# Redesigning a minibinder against homogentisate 1,2-dioxygenase

The starting design is a 72-residue helical minibinder with an acidic tail. Its target is homogentisate 1,2-dioxygenase from an unclassified Sphingomonas, possibly just one domain of it.

Target sequence: MMPMIHALLFMLQVAATASHAPVPCPVTPLALPAPLAGWGELSSAPNIGKRFTVAGHERLKGLTAAEAARGGRAATLFITVANPGSYTLALGNAAWIDVASGGSTLVSTGHGHGPACSGIRKMVTFDLLPGRYAMRLSGMKTATIEMAILPN

Starting design: DEEFEKALEKFRKNPEKLREVKKKMQEYFRRRRKELGDDPEKTRKLYRRKQKLFRLYRKHAGEDDGQDDDDD

Computed backbone of the complex, before any changes:
Amino acid sequence: MMPMIHALLFMLQVAATASHAPVPCPVTPLALPAPLAGWGELSSAPNIGKRFTVAGHERLKGLTAAEAARGGRAATLFITVANPGSYTLALGNAAWIDVASGGSTLVSTGHGHGPACSGIRKMVTFDLLPGRYAMRLSGMKTATIEMAILPN
Amino acid sequence: DEEFEKALEKFRKNPEKLREVKKKMQEYFRRRRKELGDDPEKTRKLYRRKQKLFRLYRKHAGEDDGQDDDDD
């Protein structure tokens, strides 16, 4: 009669916080935290809840002096929010994010980098009331950028 | 609020105290948001007050708005 021994399962995947070293990412992406799950879902148009592609423009009108001074490409999106809450604006590459309503620019409530190997480069959090918002990207270093607007 | 602004000025050169103020401010508003029912007017007032206080915090703390995307 042979004893059955359950070896401890070691996952080679280690969540590395604050790592800047180039490490190989798993071929199969790690599951995103629940608030960020929408980053893994694609949409062909700007929306709340799923990731979409934003095209940048070299001479976008309507930018503030600060936005224009960053150079690169810029984009403006109009998003309607139905539910009040905290929202994470996630980007797959570097760019500045400004959110405005009624001519007034909102102050973000949080910021940071995305989880390692998630494809999320930058996250900025805003408190949004129901209404229509202009979401402006500036200083885009690429022709397009991946973006998601995710309720928390 | 003038009292809040005086507190921020007092902690102007103490980044750890400013971070603690920010953390307590976030916790306060998170709790207040949970306590609100589905009342649009109260929600609007709460978010507008939060915006005002965060704007004052940033003015005194010099914290960027989360857009330092150069990872050098």

Helix 3 of the binder lies across target P84, G85, T105 through T109 and D127 through L129. Binder Q26, in helix 2, hydrogen-bonds to target T109, while the tail reaches target W96, I97, R121 and K122.

All structures and binding outcomes here are computed, not measured. Each candidate alters the parent, meaning the best design so far.

## Candidate 1

Q to F at position 26, R to D at 58 and D to E at 65 are together predicted to be highly unfavorable for binding. The parent's Q26 hydrogen-bonds to target T109, and its R58 and D65 to target S108. The candidate has no reliable pose, so the damage cannot be traced. The parent stays.

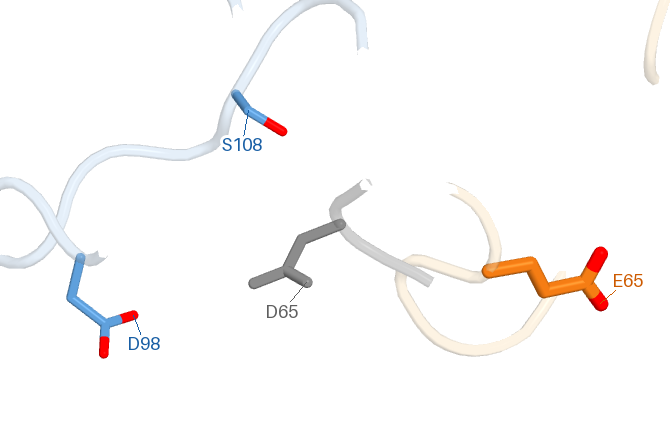
D to E at position 65 near target D98 and S108, overlaid on the parent's pose, with the old side chain gray, the new orange and target residues blue. Throughout, dashed lines are the polar contacts of just the one model drawn; the text counts only contacts that most of the models share.

## Candidate 2

According to the model, E to K at position 63 with Q to D at 67 likely has little effect on binding. In the tail, Q67 contacts target W96, I97 and K122, whereas D67 only grazes target H111. Position 63 loses a marginal contact. The contacts do not explain this tolerance, and the parent stays.

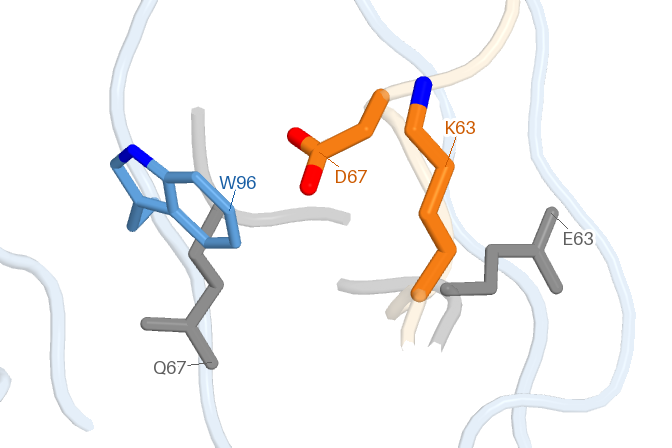
Q to D at position 67 and E to K at 63 with target W96, the parent overlaid on the new pose.

## Candidate 3

The model estimates that G to E at position 66 boosts binding. The tail glycine only brushes target H111. Glutamate rests against target W96 and hydrogen-bonds to H111 through its backbone, plausibly steadying a flexible segment. This becomes the parent.

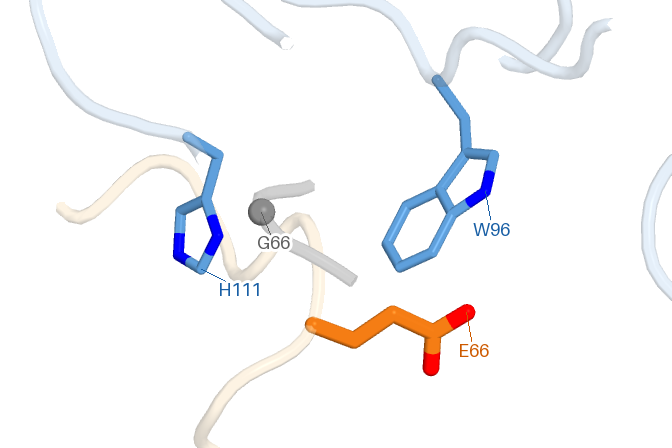
G to E at position 66 with target W96 and H111.

## Candidate 4

Y to I at position 47 with D to E at 69 has an unfavorable predicted effect. In helix 3, isoleucine keeps most of tyrosine's packing but loses the hydrogen bond to target G85. In the tail, position 69 loses its salt bridge to target K122. Either loss could matter, and the parent stays.

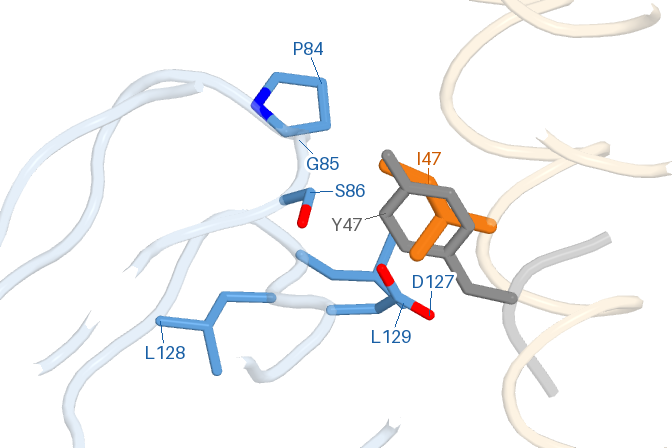
Y to I at position 47 with target P84, G85, S86 and D127 through L129.

## Candidate 5

The prediction is that F to W at position 54 with D to P at 69 likely diminishes binding. F54 sits against target T109, but the bulkier tryptophan makes only glancing contact. Proline trades the salt bridge with target K122 for packing on target W96. Neither change is kept.

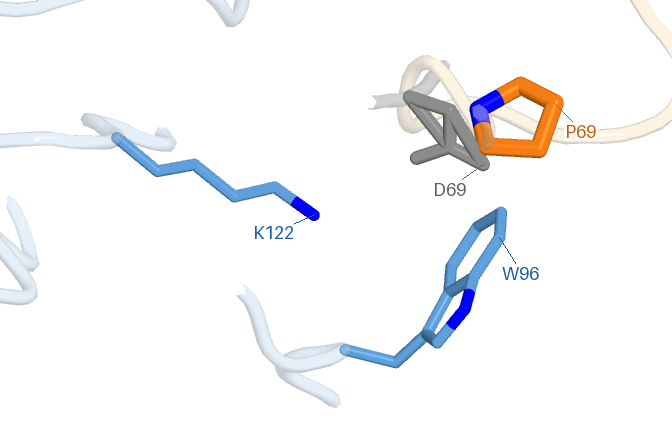
D to P at position 69 with target W96 and K122.

## Candidate 6

T to I at position 43 with Y to H at 47 improves binding, by the model's estimate. Isoleucine keeps the contact with target P84, offering its ring a more hydrophobic partner. Histidine covers less surface than tyrosine but hydrogen-bonds to target D127. Either may help, and both carry forward.

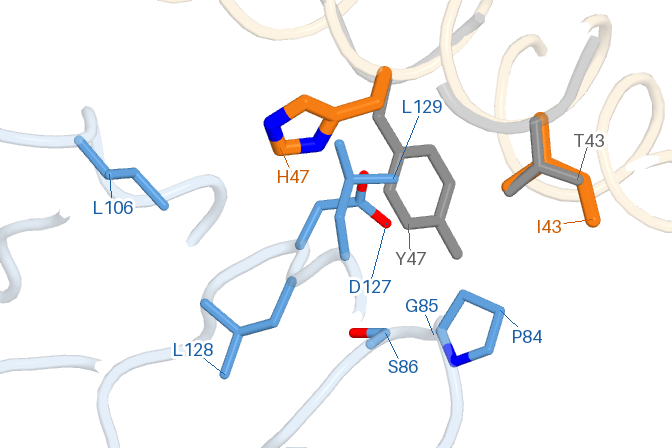
Y to H at position 47 and T to I at 43 with target P84 through S86, L106 and D127 through L129.

## Candidate 7

K to R at position 50 is computed to be highly unfavorable. The lysine, in helix 3, lies against target T109 and forms a salt bridge with target D127. Arginine keeps the charge, yet no dependable pose emerges. Its broader tip may fit poorly, and the parent stays.

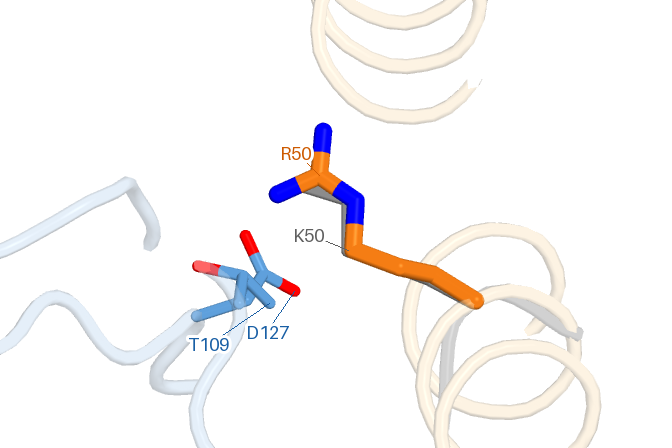
K to R at position 50 with target T109 and D127, overlaid on the parent's pose.

## Candidate 8

From what the model says, P to W at position 40 likely weakens binding greatly. The proline, early in helix 3, makes no lasting target contact. Tryptophan reaches target P84 and P130, but binder I43 leaves P84 and binder Q26 loses its bond to target T109. The new bulk may displace better contacts. The parent stays.

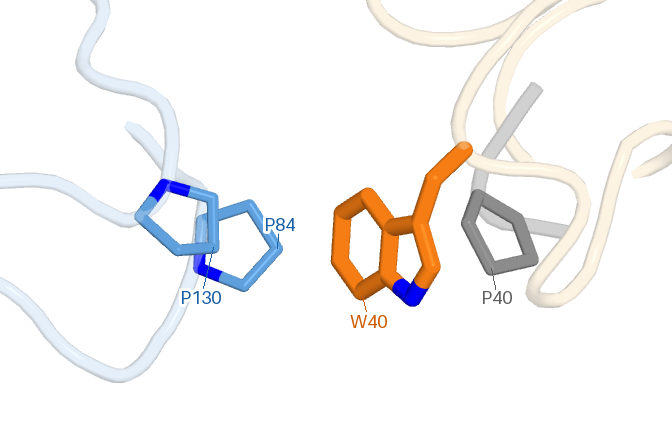
P to W at position 40 with target P84 and P130.

## Candidate 9

The model estimates that K to N at position 50 with D to I at 72 strengthens binding. Asparagine gives up the salt bridge but stays against target D127, whose backbone gains a hydrogen bond from binder H47. The terminal I72 only skims target R121 and K141. Neither change can take sole credit, and both carry forward.

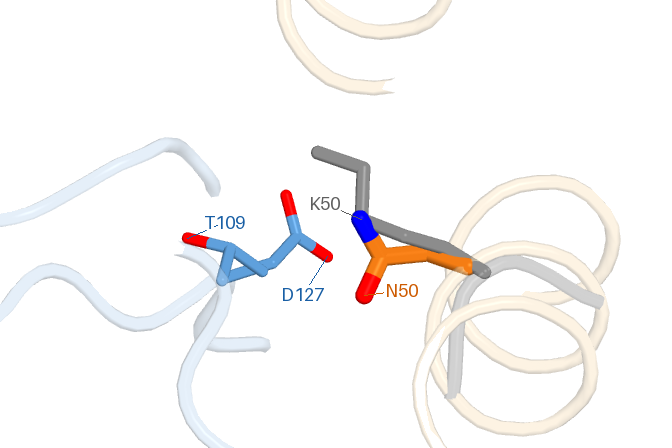
K to N at position 50 with target T109 and D127.

## Candidate 10

P to W at position 40, N to R at 50 and F to L at 54 have a strongly unfavorable predicted effect. W40 meets target P84 and P130, R50 pairs with target D127, and L54 keeps target V107 but leaves T109. The pose shifts, and binder I43 again loses target P84. The parent stays.

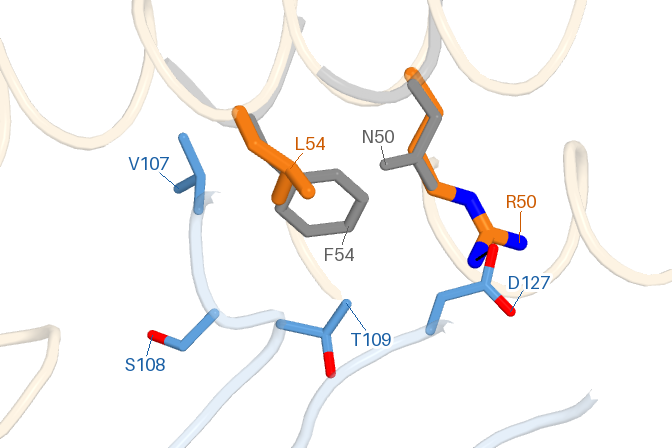
F to L at position 54 and N to R at 50 with target V107 through T109 and D127, the parent overlaid on the new pose.

## Candidate 11

In the model, P to W at position 40 alone likely reduces this parent's binding sharply. Tryptophan again reaches target P84 and P130 where proline has no stable contact, and the pose moves. Added contact evidently need not mean better fit. The parent stays.

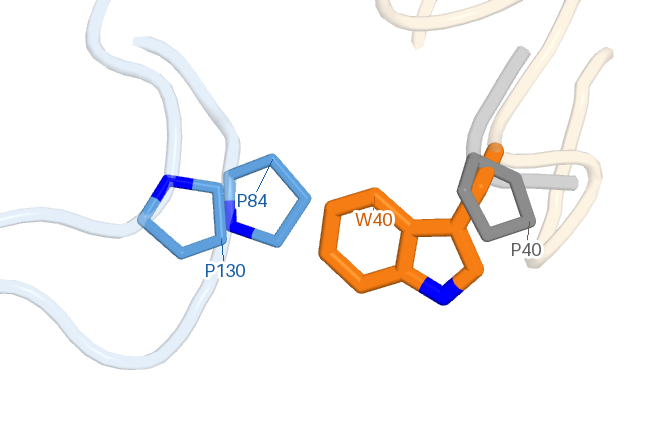
P to W at position 40 with target P84 and P130, the parent overlaid on the new pose.

## Candidate 12

H to I at position 47, F to L at 54 and D to E at 69 together boost estimated binding. I47 exchanges hydrogen bonds to target D127 for broad packing across target P84, G85 and D127 through L129. L54 holds target V107, while E69 has no persistent contact. The pose shifts, bringing binder K22 onto target S108 and T109.

All three changes carry forward. I47 and E69 also appear in the less favorable candidate 4, so their value seems to depend on the surrounding residues.

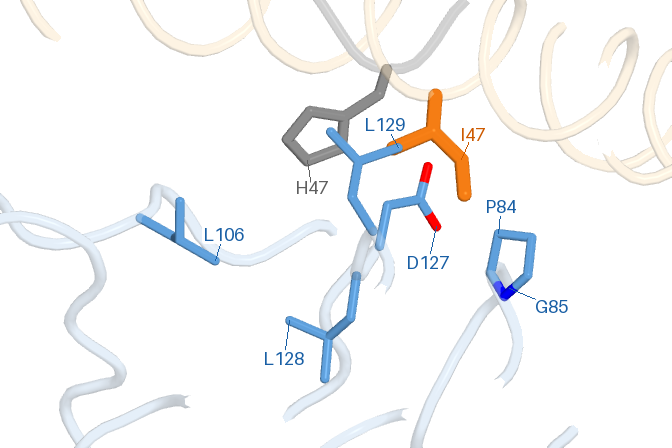
H to I at position 47 with target P84, G85, L106 and D127 through L129.

## Candidate 13

N to R at position 50 with D to L at 65 is predicted to be unfavorable. Arginine replaces a hydrogen bond to target D127 with a salt bridge and leans on target T109, possibly displacing binder K22, which loses its contacts. Neither residue at 65 engages the target steadily. The parent stays.

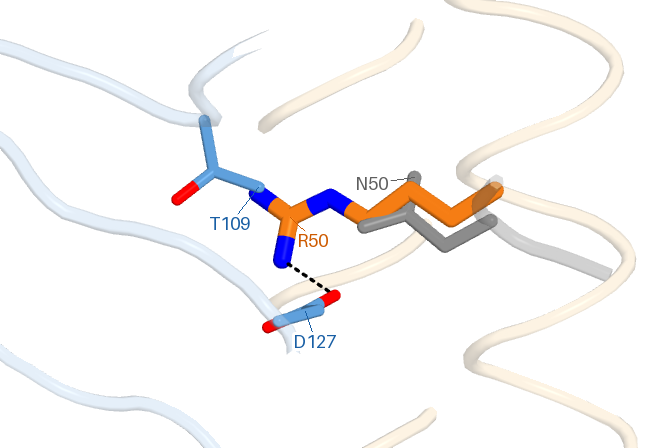
N to R at position 50 with target T109 and D127.

## Candidate 14

The model suggests that P to W at position 40 with N to R at 50 likely diminishes binding severely. W40 turns a faint contact with target P84 into packing. R50 again meets target D127 and T109, and binder K22 again lets go. The parent stays.

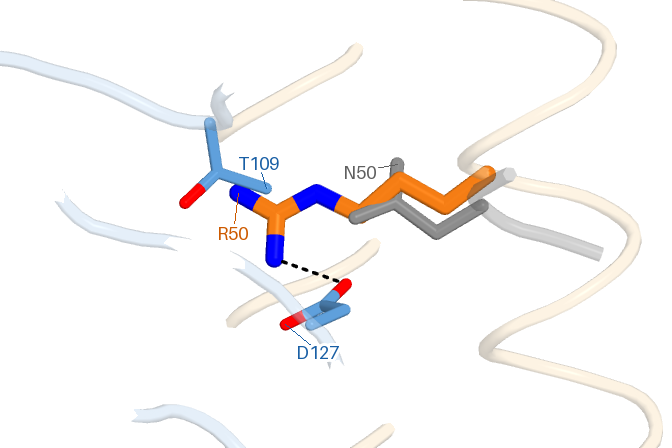
N to R at position 50 beside target T109 and D127.

## Candidate 15

The model estimates that F to Y at position 11 with R to Y at 58 greatly lowers binding. Position 11, in helix 1, stays off the interface. R58 hydrogen-bonds to target T105 and L106, whereas tyrosine bonds to target S108 instead, though both touch V107. Losing arginine's multiple hydrogen-bond donors is a plausible cause. The parent stays.

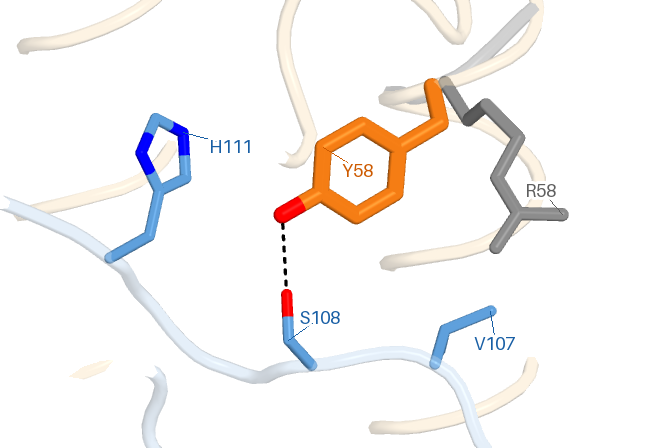
R to Y at position 58 with target V107, S108 and H111, the parent overlaid on the new pose.

## Candidate 16

Q to N at position 26 has an unfavorable computed effect. The shorter amide still lies against target T109 and adds a hydrogen bond to its backbone. Binder I72 loses its bond to target R121, but other bonds form, so the contacts offer no clear explanation. The parent stays.

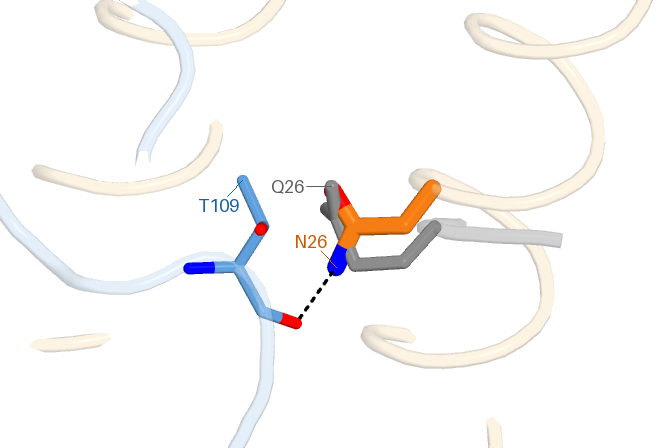
Q to N at position 26 with target T109.

## Candidate 17

By the model's account, K to G at position 13 with R to A at 44 likely leaves binding about the same. Loop position 13 has no steady target contact. Alanine keeps target P84 but loses L129 and P130, suggesting that arginine's reach is dispensable. The parent stays.

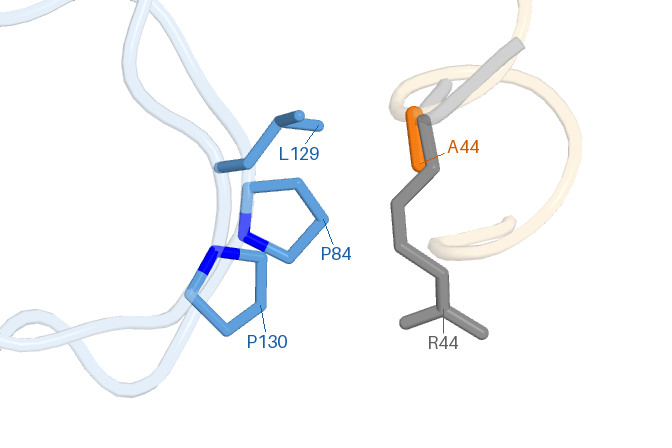
R to A at position 44 with target P84, L129 and P130.

## What this target wants

Candidate 12 is the best overall, with a confidently modelled interface and far better predicted binding than the start. It carries I43, I47, N50, L54, E66, E69 and I72.

Final design: DEEFEKALEKFRKNPEKLREVKKKMQEYFRRRRKELGDDPEKIRKLIRRNQKLLRLYRKHAGEDDEQDEDDI

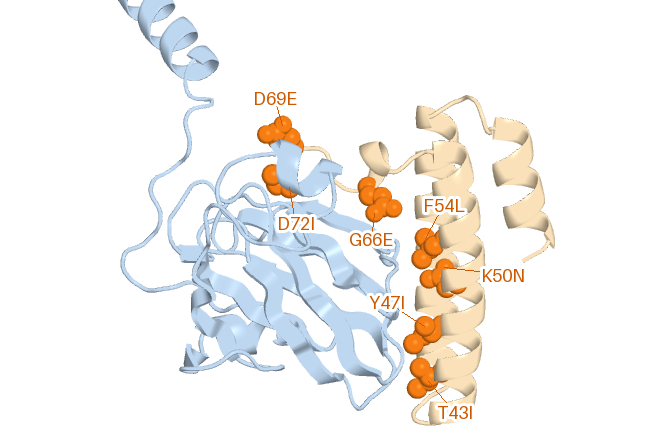
The final complex, with the target pale blue, the binder pale orange and changed side chains as orange spheres.

The predictions favor a helix 3 with moderately sized hydrophobic side chains: I43 on target P84, I47 spanning target P84 to L129, and L54 on target V107. These arrive in combinations, so their individual contributions remain uncertain.

Around them, the favored polar residues are a small neutral amide at 50 for target D127, arginine at 58 for the backbone of target T105 and L106, and glutamine at 26 against target T109, alongside binder K22. In the tail, glutamate at 66 is preferred to glycine near target H111.

The predictions argue against tryptophan at 40 and arginine at 50, each unfavorable alone and in every combination tried. On this surface, an extra contact or salt bridge appears to matter less than preserving the fit of the whole helix.